Substitutions in a nanobody designed against NifT

The target is NifT, a small nitrogen fixation protein from Pseudomonadota. The site is made mostly of β-strands and the loops next to them, and the binder is a nanobody of 124 residues.

Target sequence: MPEVILRRNAQGTLLCYVAKRDLEAAVVAMEHDAEDRWGGTLSLANGERFFIEPRSSRPALPVTLRANKV

Starting nanobody: EVQLVESGGGLVRAGGSLRLSCAASLRVPDGTVFVMGWFRQDPGKEREFVAAIVRSNGVTSYPDSVKGRFTISKDNARNAVYLQMNNLKPEDTAVYYCAVLLVRLGSLDQYFYWGQGTQVTVSS

This is the structural model for those sequences.
């Protein structure tokens, strides 16, 4: 299962690093982005999508997570 | 229906510069993320991501292979994007495709639209 690294840059943009592609792209949409549910499908600026297991709260960033390409 | 009109390709010597342009004929629906960008492709290979810009906030994304050499910019009034390509190398030779990515918030339905492609050839 591949891993991705999520972080925010200085401007507050959520970025997703995909090691297999050596690429960091903006997260342009996220399925769940609420105080009590965070995760699911991420849509990246390059058109790729990844699924990360939803959780009950936002994690501290940066974070490394298991992700499936979908 | 989205129509993409691209221009600016050509032949250039290594170290040179080109500027690609692409205009999209569409209106952005409410609740939709609108991303414009560029991909490139050699015959027989998969398209390679080159650059993207989010229309609403101007956030850009690039792979390491072009960072520092290529710059994407936008003109929201014309629904257009530009790719400034500097310090071109022979390995940048490819057909370059303008692309539009639409992502509906909520459902996350995703739609890609492609231009016809423009040839960039970098001679050594």
């Amino acid at each position: 299962m591949p891993e991705v690294i999520l972080r925010r840059n200085a401007q507050g943009t959520l970025l997703c690093y995909v090691a297999k592609r050596d690429l960091e792209a903006a997260v342009v949409a996220m399925e769940h982005d609420a105080e009590d549910r965070w995760g699911g499908t991420l849509s990246l600026a390059n058109g790729e999508r990844f699924f990360i297991e939803p959780r009950s709260s936002r994690p501290a960033l940066p974070v490394t997570l298991r992700a499936n390409k979908v | 229906e989205v129509q993409l009109v691209e221009s600016g390709g050509g032949l250039v010597r290594a170290g040179g510069s080109l500027r690609l342009s692409c205009a999209a004929s569409l209106r952005v629906p409410d609740g939709t993320v609108f991303v414009m960008g560029w991909f490139r492709q050699d015959p027989g290979k998969e398209r390679e991501f080159v650059a993207a810009i989010v229309r609403s906030n101007g956030v850009t994304s690039y792979p390491d292979s072009v960072k520092g050499r290529f710059t994407i910019s936008k003109d929201n009034a014309r629904n257009a994007v530009y790719l400034q390509m500097n310090n071109l190398k022979p390995e940048d030779t490819a057909v370059y495709y303008c692309a539009v990515l639409l992502v509906r918030l909520g459902s996350l339905d995703q739609y890609f639209y492609w231009g016809q492609g423009t040839q960039v050839t970098v001679s050594s």

Residues are numbered sequentially along each chain, not by an antibody scheme. On the target, the site takes in Thr13 and Leu15, much of the stretch from Arg21 to Glu31, and much of that from Thr41 to Arg49. The starting nanobody meets it with all three of its binding loops, CDR1, CDR2 and CDR3, and with part of its framework.

All structures and effects described here come from computation, and none from experiment. Each step makes substitutions in the template, meaning the best design so far, and is judged against it. Substituted residues always belong to the nanobody.

1. What happens if we remove a charge from each of CDR1 and CDR2, with Asp30Ala/Arg55Met? The pair is predicted to be advantageous. Neither position holds a lasting contact with the target, before or after, so the contacts do not explain the gain. An effect on loop shape or overall electrostatics is conceivable, and we cannot divide the credit between the two substitutions. Both are carried forward in the new template.

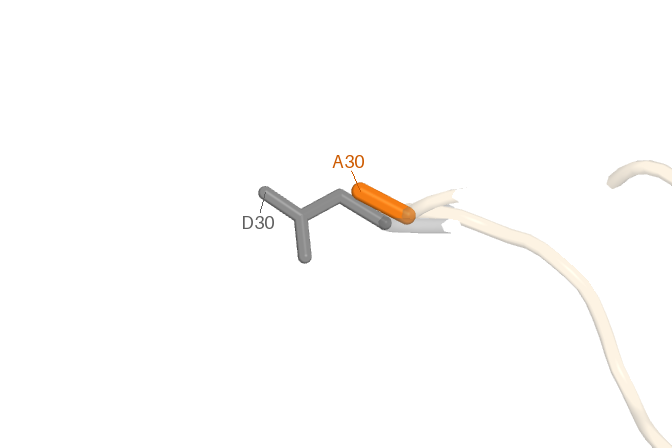
Asp30Ala, with no target residue near enough to draw; in the close-ups the old side chain is gray, the new one orange and any target residues blue. Each close-up shows one of several predicted models, with close polar atoms joined by dashes; the description keeps to bonds found in a majority of the models.

2. How does CDR3 respond to Val103Asn? The prediction is that this is severely damaging. Val103 rests against the target's Ser43, whereas the asparagine lies against the target's Val28. An amide needs hydrogen-bonding partners, and a valine side chain offers none, so the likely cost is a polar group in hydrophobic surroundings. The disturbance also spreads: the nanobody's Pro63 leaves the target's Leu23, and its Gln110 loses a hydrogen bond to the backbone of the target's Gly47. We keep Val103.

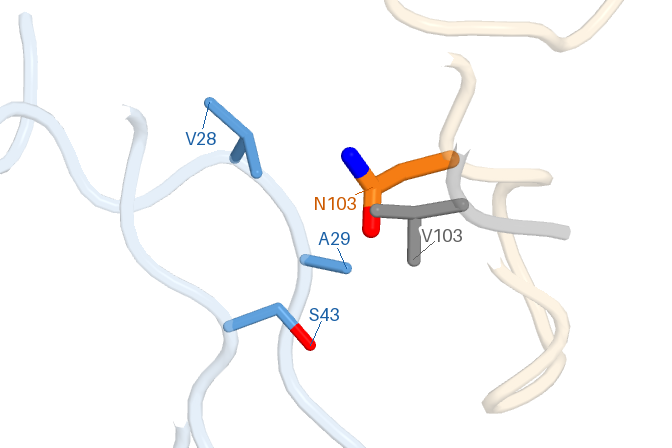
Val103Asn, with target residues Val28, Ala29 and Ser43.

3. What about Val35Ser/Leu108Ile, in CDR1 and CDR3? Together they are predicted to be highly damaging. Val35 lightly brushes the target's Val28 and Ala45, and the smaller, polar serine retains only the brush with Ala45. Ile108 does what the leucine did, lying against the target's Glu31 and Thr41 and hydrogen-bonding through its backbone to Arg49. The nanobody's Leu101 even gains a contact with the target's Ala45. Suspicion therefore falls on a hydroxyl placed in a nonpolar spot at 35, although the pair does not let us clear the isoleucine. Neither is kept.

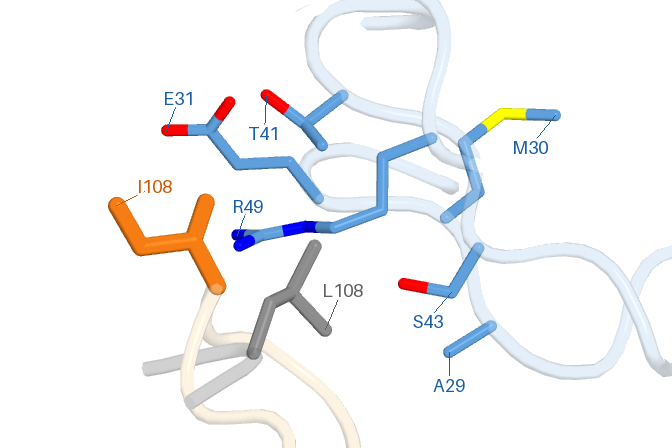
Leu108Ile, with target residues Ala29, Met30, Glu31, Thr41, Ser43 and Arg49.

4. Suppose we make Ala52Phe/Leu108Arg, in CDR2 and CDR3: what follows? A strongly damaging effect is predicted, and the nanobody can no longer be placed reliably on the target. In the template, Ala52 meets the target's Ala45, methyl against methyl, which probably leaves little room for a ring. Arginine at 108 might pair with the target's Glu31, but it would also bring positive charge close to the target's Arg49. Without a dependable model of the complex these remain guesses, and either substitution could be responsible. The template stands.

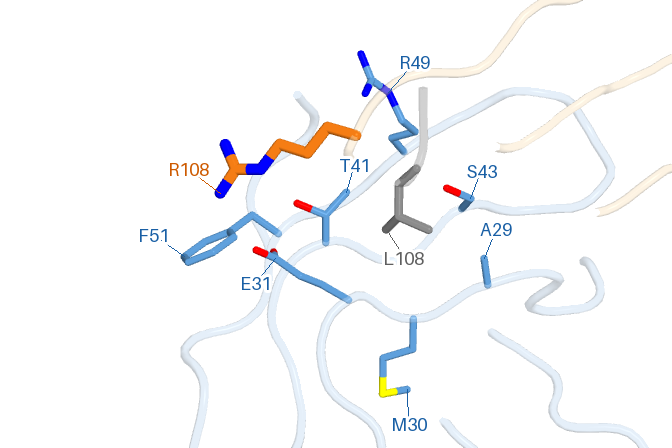
Leu108Arg, with target residues Ala29, Met30, Glu31, Thr41, Ser43, Arg49 and Phe51.

5. What do two leucines do in CDR3, as Val103Leu/Phe112Leu? They are predicted to be tolerated, with no real change. Leu103 trades the valine's firm contact with the target's Ser43 for glancing ones with Val28, Ala29 and Ser43. Phe112 covers the target's Gly47, where the lack of a side chain lets a ring approach the backbone; Leu112 does not stay in touch. The nanobody's Leu101 settles on that glycine instead, perhaps compensating, while Pro63 parts from the target's Leu23 and Leu108 from the target's Thr41. With nothing gained overall, we retain the template.

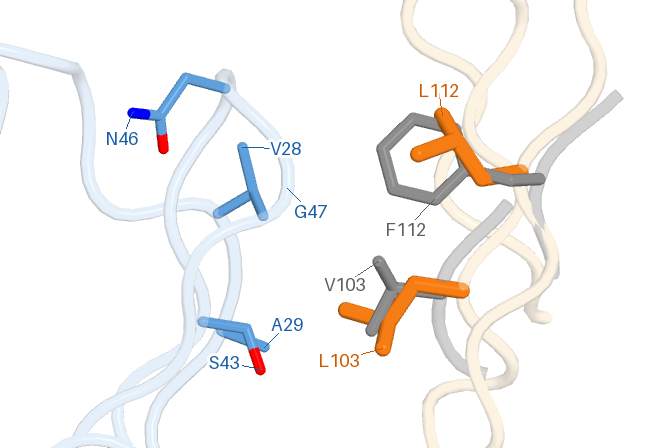
Val103Leu/Phe112Leu, with target residues Val28, Ala29, Ser43, Asn46 and Gly47.

6. Does it matter if we add a methyl group to CDR3 with Gly106Ala? The substitution is predicted to be tolerated, leaving the design about where it was. Neither residue engages the target. Alanine narrows the backbone conformations open to glycine, so we can infer that this loop does not depend on glycine's special freedom here. It is not carried forward.

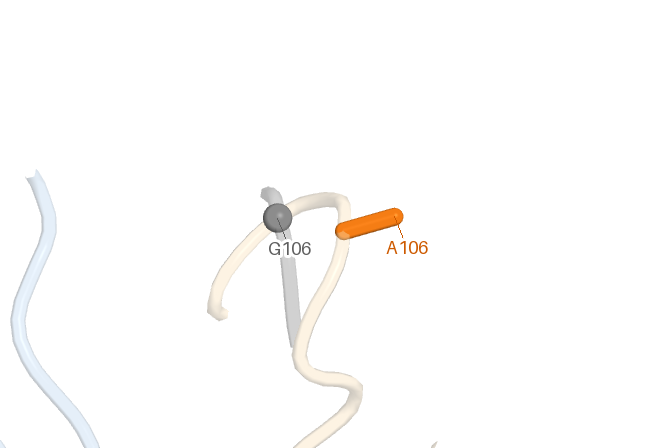
Gly106Ala, with no target residue close enough to be drawn.

7. And what does Val103Leu do by itself? Alone, it is predicted to be neutral. The side chain shifts from the target's Ser43 to its Val28, and the nanobody's Leu108 again loses the target's Thr41. Compare step 2: asparagine and leucine are similar in shape and both reach Val28, yet only the polar one is costly. That suggests position 103 cares more about hydrophobic character than about exact length. Valine stays in the template.

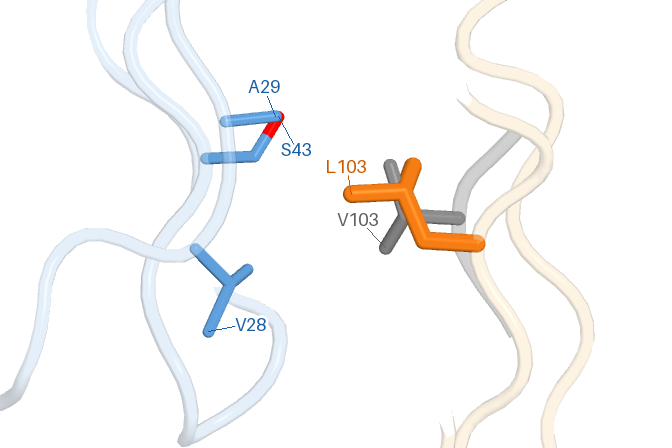
Val103Leu, with target residues Val28, Ala29 and Ser43.

8. What if we move a branch point in CDR3, with Leu101Ile? The modelled complex tolerates this, with no appreciable change. Leu101 skims the target's Leu44, Ala45 and Gly47, and the isoleucine skims Ala45, Asn46 and Gly47. The two isomers are equally large and similarly hydrophobic, and such loose contact probably does little to distinguish their shapes. We keep the leucine.

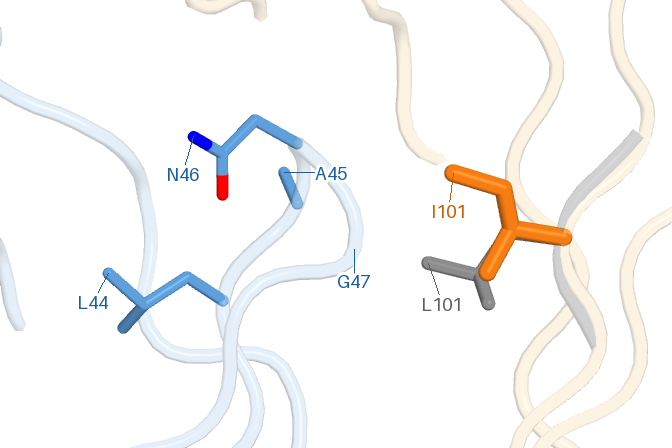
Leu101Ile, with target residues Leu44, Ala45, Asn46 and Gly47.

9. How does a proline fare in CDR2, as Thr60Pro? It is predicted to be advantageous. Neither threonine nor proline makes a persistent contact with the target, and the only change elsewhere is that Val103 loses its contact with the target's Ser43, so the contacts offer no explanation. But look at the neighbours: Val59 lies against the target's Thr13, while Ser61 lies against the target's Ala25 and hydrogen-bonds to the backbone of Ala26. Proline restricts the backbone and may hold these two in a useful arrangement. Pro60 joins Ala30 and Met55 in the template.

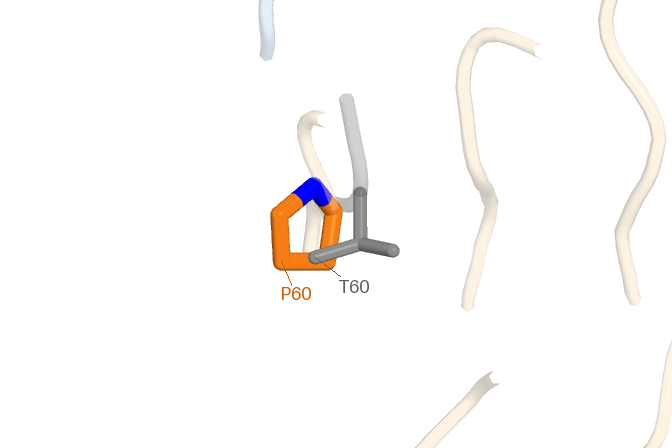
Thr60Pro, with no target residue within drawing range.

10. What does a negative charge do in CDR3, as Gly106Asp? The prediction is that it is tolerated, neither helping nor hurting. Like the glycine, the aspartate has no regular partner on the target and presumably remains in water. Taken with step 6, this suggests that position 106 is indifferent to a small side chain, charged or not. The template keeps Gly106.

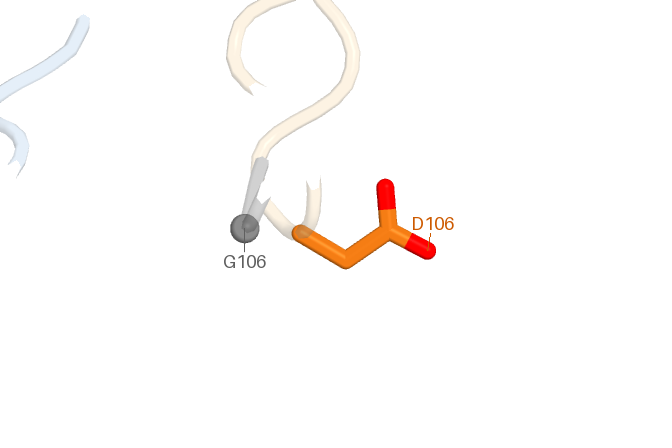
Gly106Asp, with no nearby target residue to show.

11. What about the next CDR3 residue, with Ser107Thr? No meaningful effect is predicted. Threonine preserves the hydroxyl and adds a methyl group, but neither residue stays in contact with the target. Sitting beside an interface residue, here Leu108, does not necessarily give a side chain anything to bind. Ser107 remains.

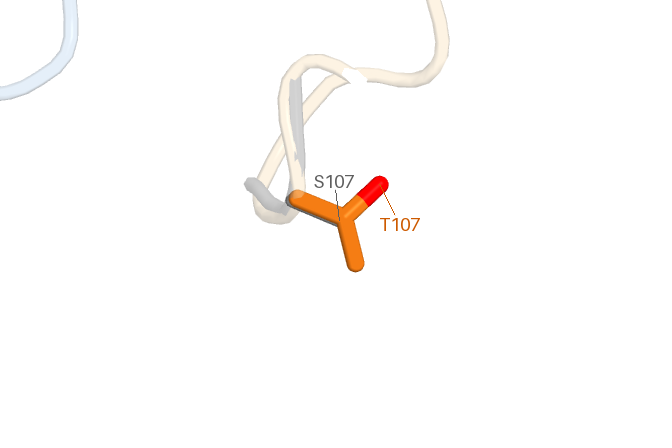
Ser107Thr, with no target residue near enough to appear.

12. What happens when Tyr111Asp exchanges a CDR3 ring for a short acid? Drastic as the chemistry is, it is predicted to be tolerated, with little net change. The tyrosine has no stable contact with the target, unlike its neighbours Gln110 and Phe112, and the aspartate makes none either. Elsewhere Val103 comes to rest on the target's Val28, without a detectable benefit. We leave the template alone.

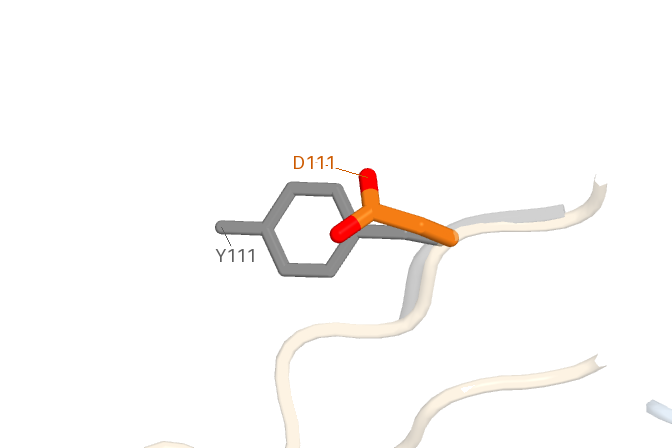
Tyr111Asp, with no target residue close enough to show.

13. Now bring a ring into CDR1: what does Val35Tyr do? It is predicted to be severely damaging, and no trustworthy arrangement of the complex emerges. In the template, Val35 sits against the target's Ala45. Tyrosine is far longer and wider, and the simplest inference is that it cannot fit between the two proteins here. Because this substitution comes alone, we know that position 35 by itself can upset the modelled interface. Val35 stays.

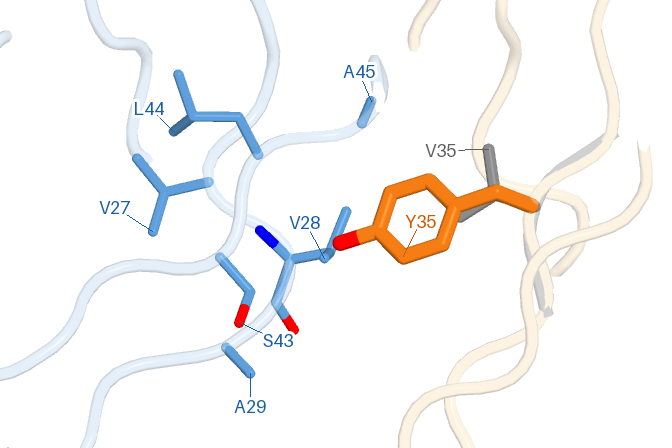
Val35Tyr laid onto the template's pose, with target residues Val27, Val28, Ala29, Ser43, Leu44 and Ala45.

14. What comes of Asp109Glu/Tyr111Asp, both in CDR3? The pair is predicted to be tolerated, about level with the template. Neither position settles against the target in either form, and Val103 again picks up the target's Val28. Since Tyr111Asp alone behaves the same way, lengthening the acid at 109 seems to add nothing. Neither substitution is adopted.

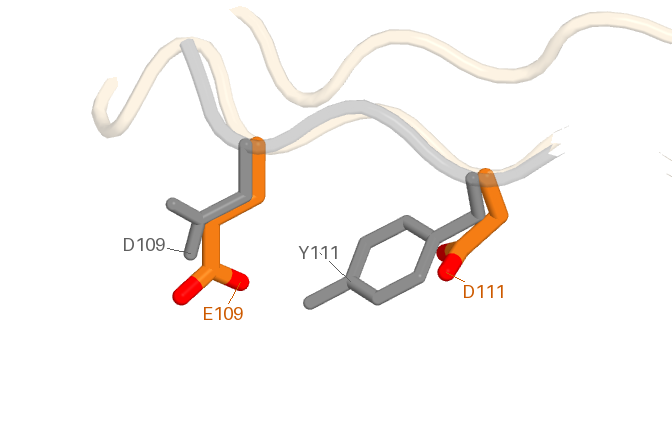
Asp109Glu/Tyr111Asp, with no target residue in range to be drawn.

15. How about Val35Pro/Ser61Lys, in CDR1 and CDR2? The predicted effect is heavily damaging, and the nanobody's position on the target becomes uncertain. Both substitutions replace interface residues: Val35 meets the target's Ala45, and Ser61 fits against the target's Ala25 while hydrogen-bonding to the backbone of Ala26. Proline lacks a backbone NH and could distort the chain at 35, and lysine may be too long for the serine's niche. We cannot tell which matters more, and we discard both.

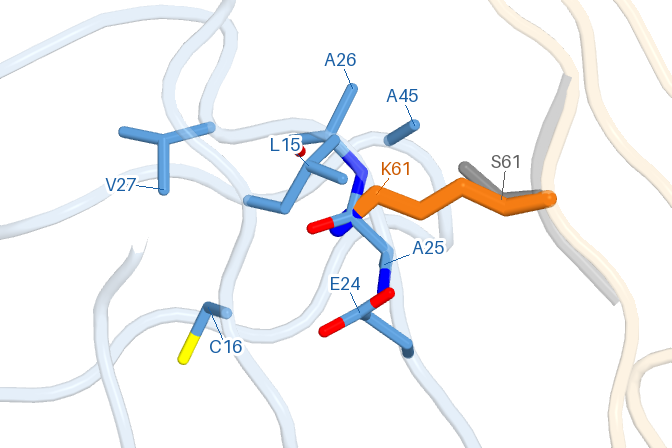
Ser61Lys laid onto the template's pose, with target residues Leu15, Cys16, Glu24, Ala25, Ala26, Val27 and Ala45.

16. What does one extra carbon do in CDR1, with Val35Ile? It is predicted to be tolerated, with no clear gain. Isoleucine keeps the contact with the target's Ala45 and also reaches the target's Val28. It shares valine's β-branch and nonpolar character, which may be why it fits where tyrosine does not, and where the pairs containing serine or proline fare badly. The added contact brings no advantage, so the template is unchanged.

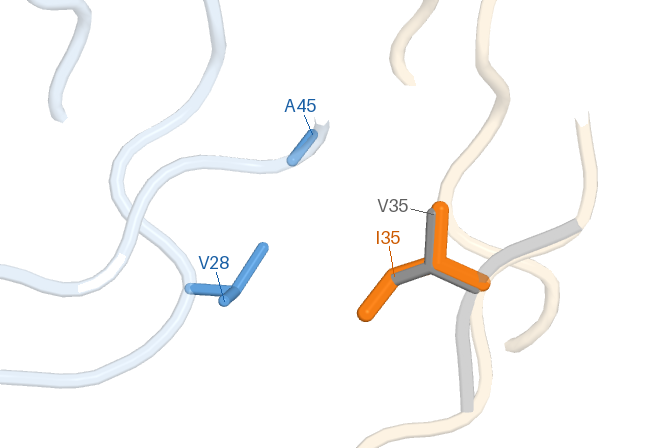
Val35Ile, with target residues Val28 and Ala45.

The best design is thus the template from step 9, carrying Asp30Ala/Arg55Met/Thr60Pro. It is predicted to be much better than the starting nanobody, and its interface is modelled with confidence.

Final nanobody: EVQLVESGGGLVRAGGSLRLSCAASLRVPAGTVFVMGWFRQDPGKEREFVAAIVMSNGVPSYPDSVKGRFTISKDNARNAVYLQMNNLKPEDTAVYYCAVLLVRLGSLDQYFYWGQGTQVTVSS

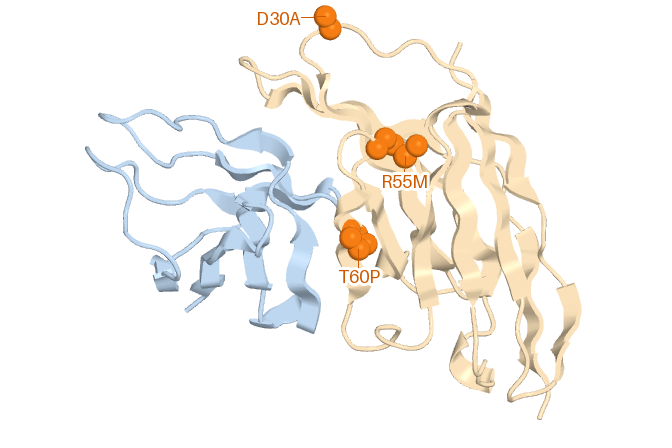
The whole final complex, with the target pale blue, the nanobody pale orange and the side chains that differ from the start as orange spheres.

So what does NifT want from a binder? The predictions favor compact, nonpolar side chains against its Val28 and Ala45, supplied by the nanobody's Val33, Val35, Ala52 and Leu101. Valine or isoleucine suits position 35, leucine or isoleucine suits 101, and valine or leucine suits nearby 103. Around this patch, Val59 meets the target's Thr13, Phe49 its Asn46, and Leu108 its Glu31 and Thr41. Phe112 covers the target's Gly47, though leucine there is tolerated alongside Val103Leu.

The modelled polar anchors go to the target's backbone: Ser61 to Ala26, Gln110 to Gly47, and the backbone of Asp64 to that of Asp22. That last pairing also brings two negative charges close, and no step tests whether this costs anything.

The predictions argue against tyrosine at 35 and asparagine at 103. They also warn against Val35Ser/Leu108Ile, Ala52Phe/Leu108Arg and Val35Pro/Ser61Lys, though only as pairs. Positions 106, 107, 109 and 111 accept the substitutions tried but offer no gain. What the predictions favor is keeping the snug contact surface intact, with Ala30 and Met55 together and a proline at 60, all positions that make no lasting contact with the target.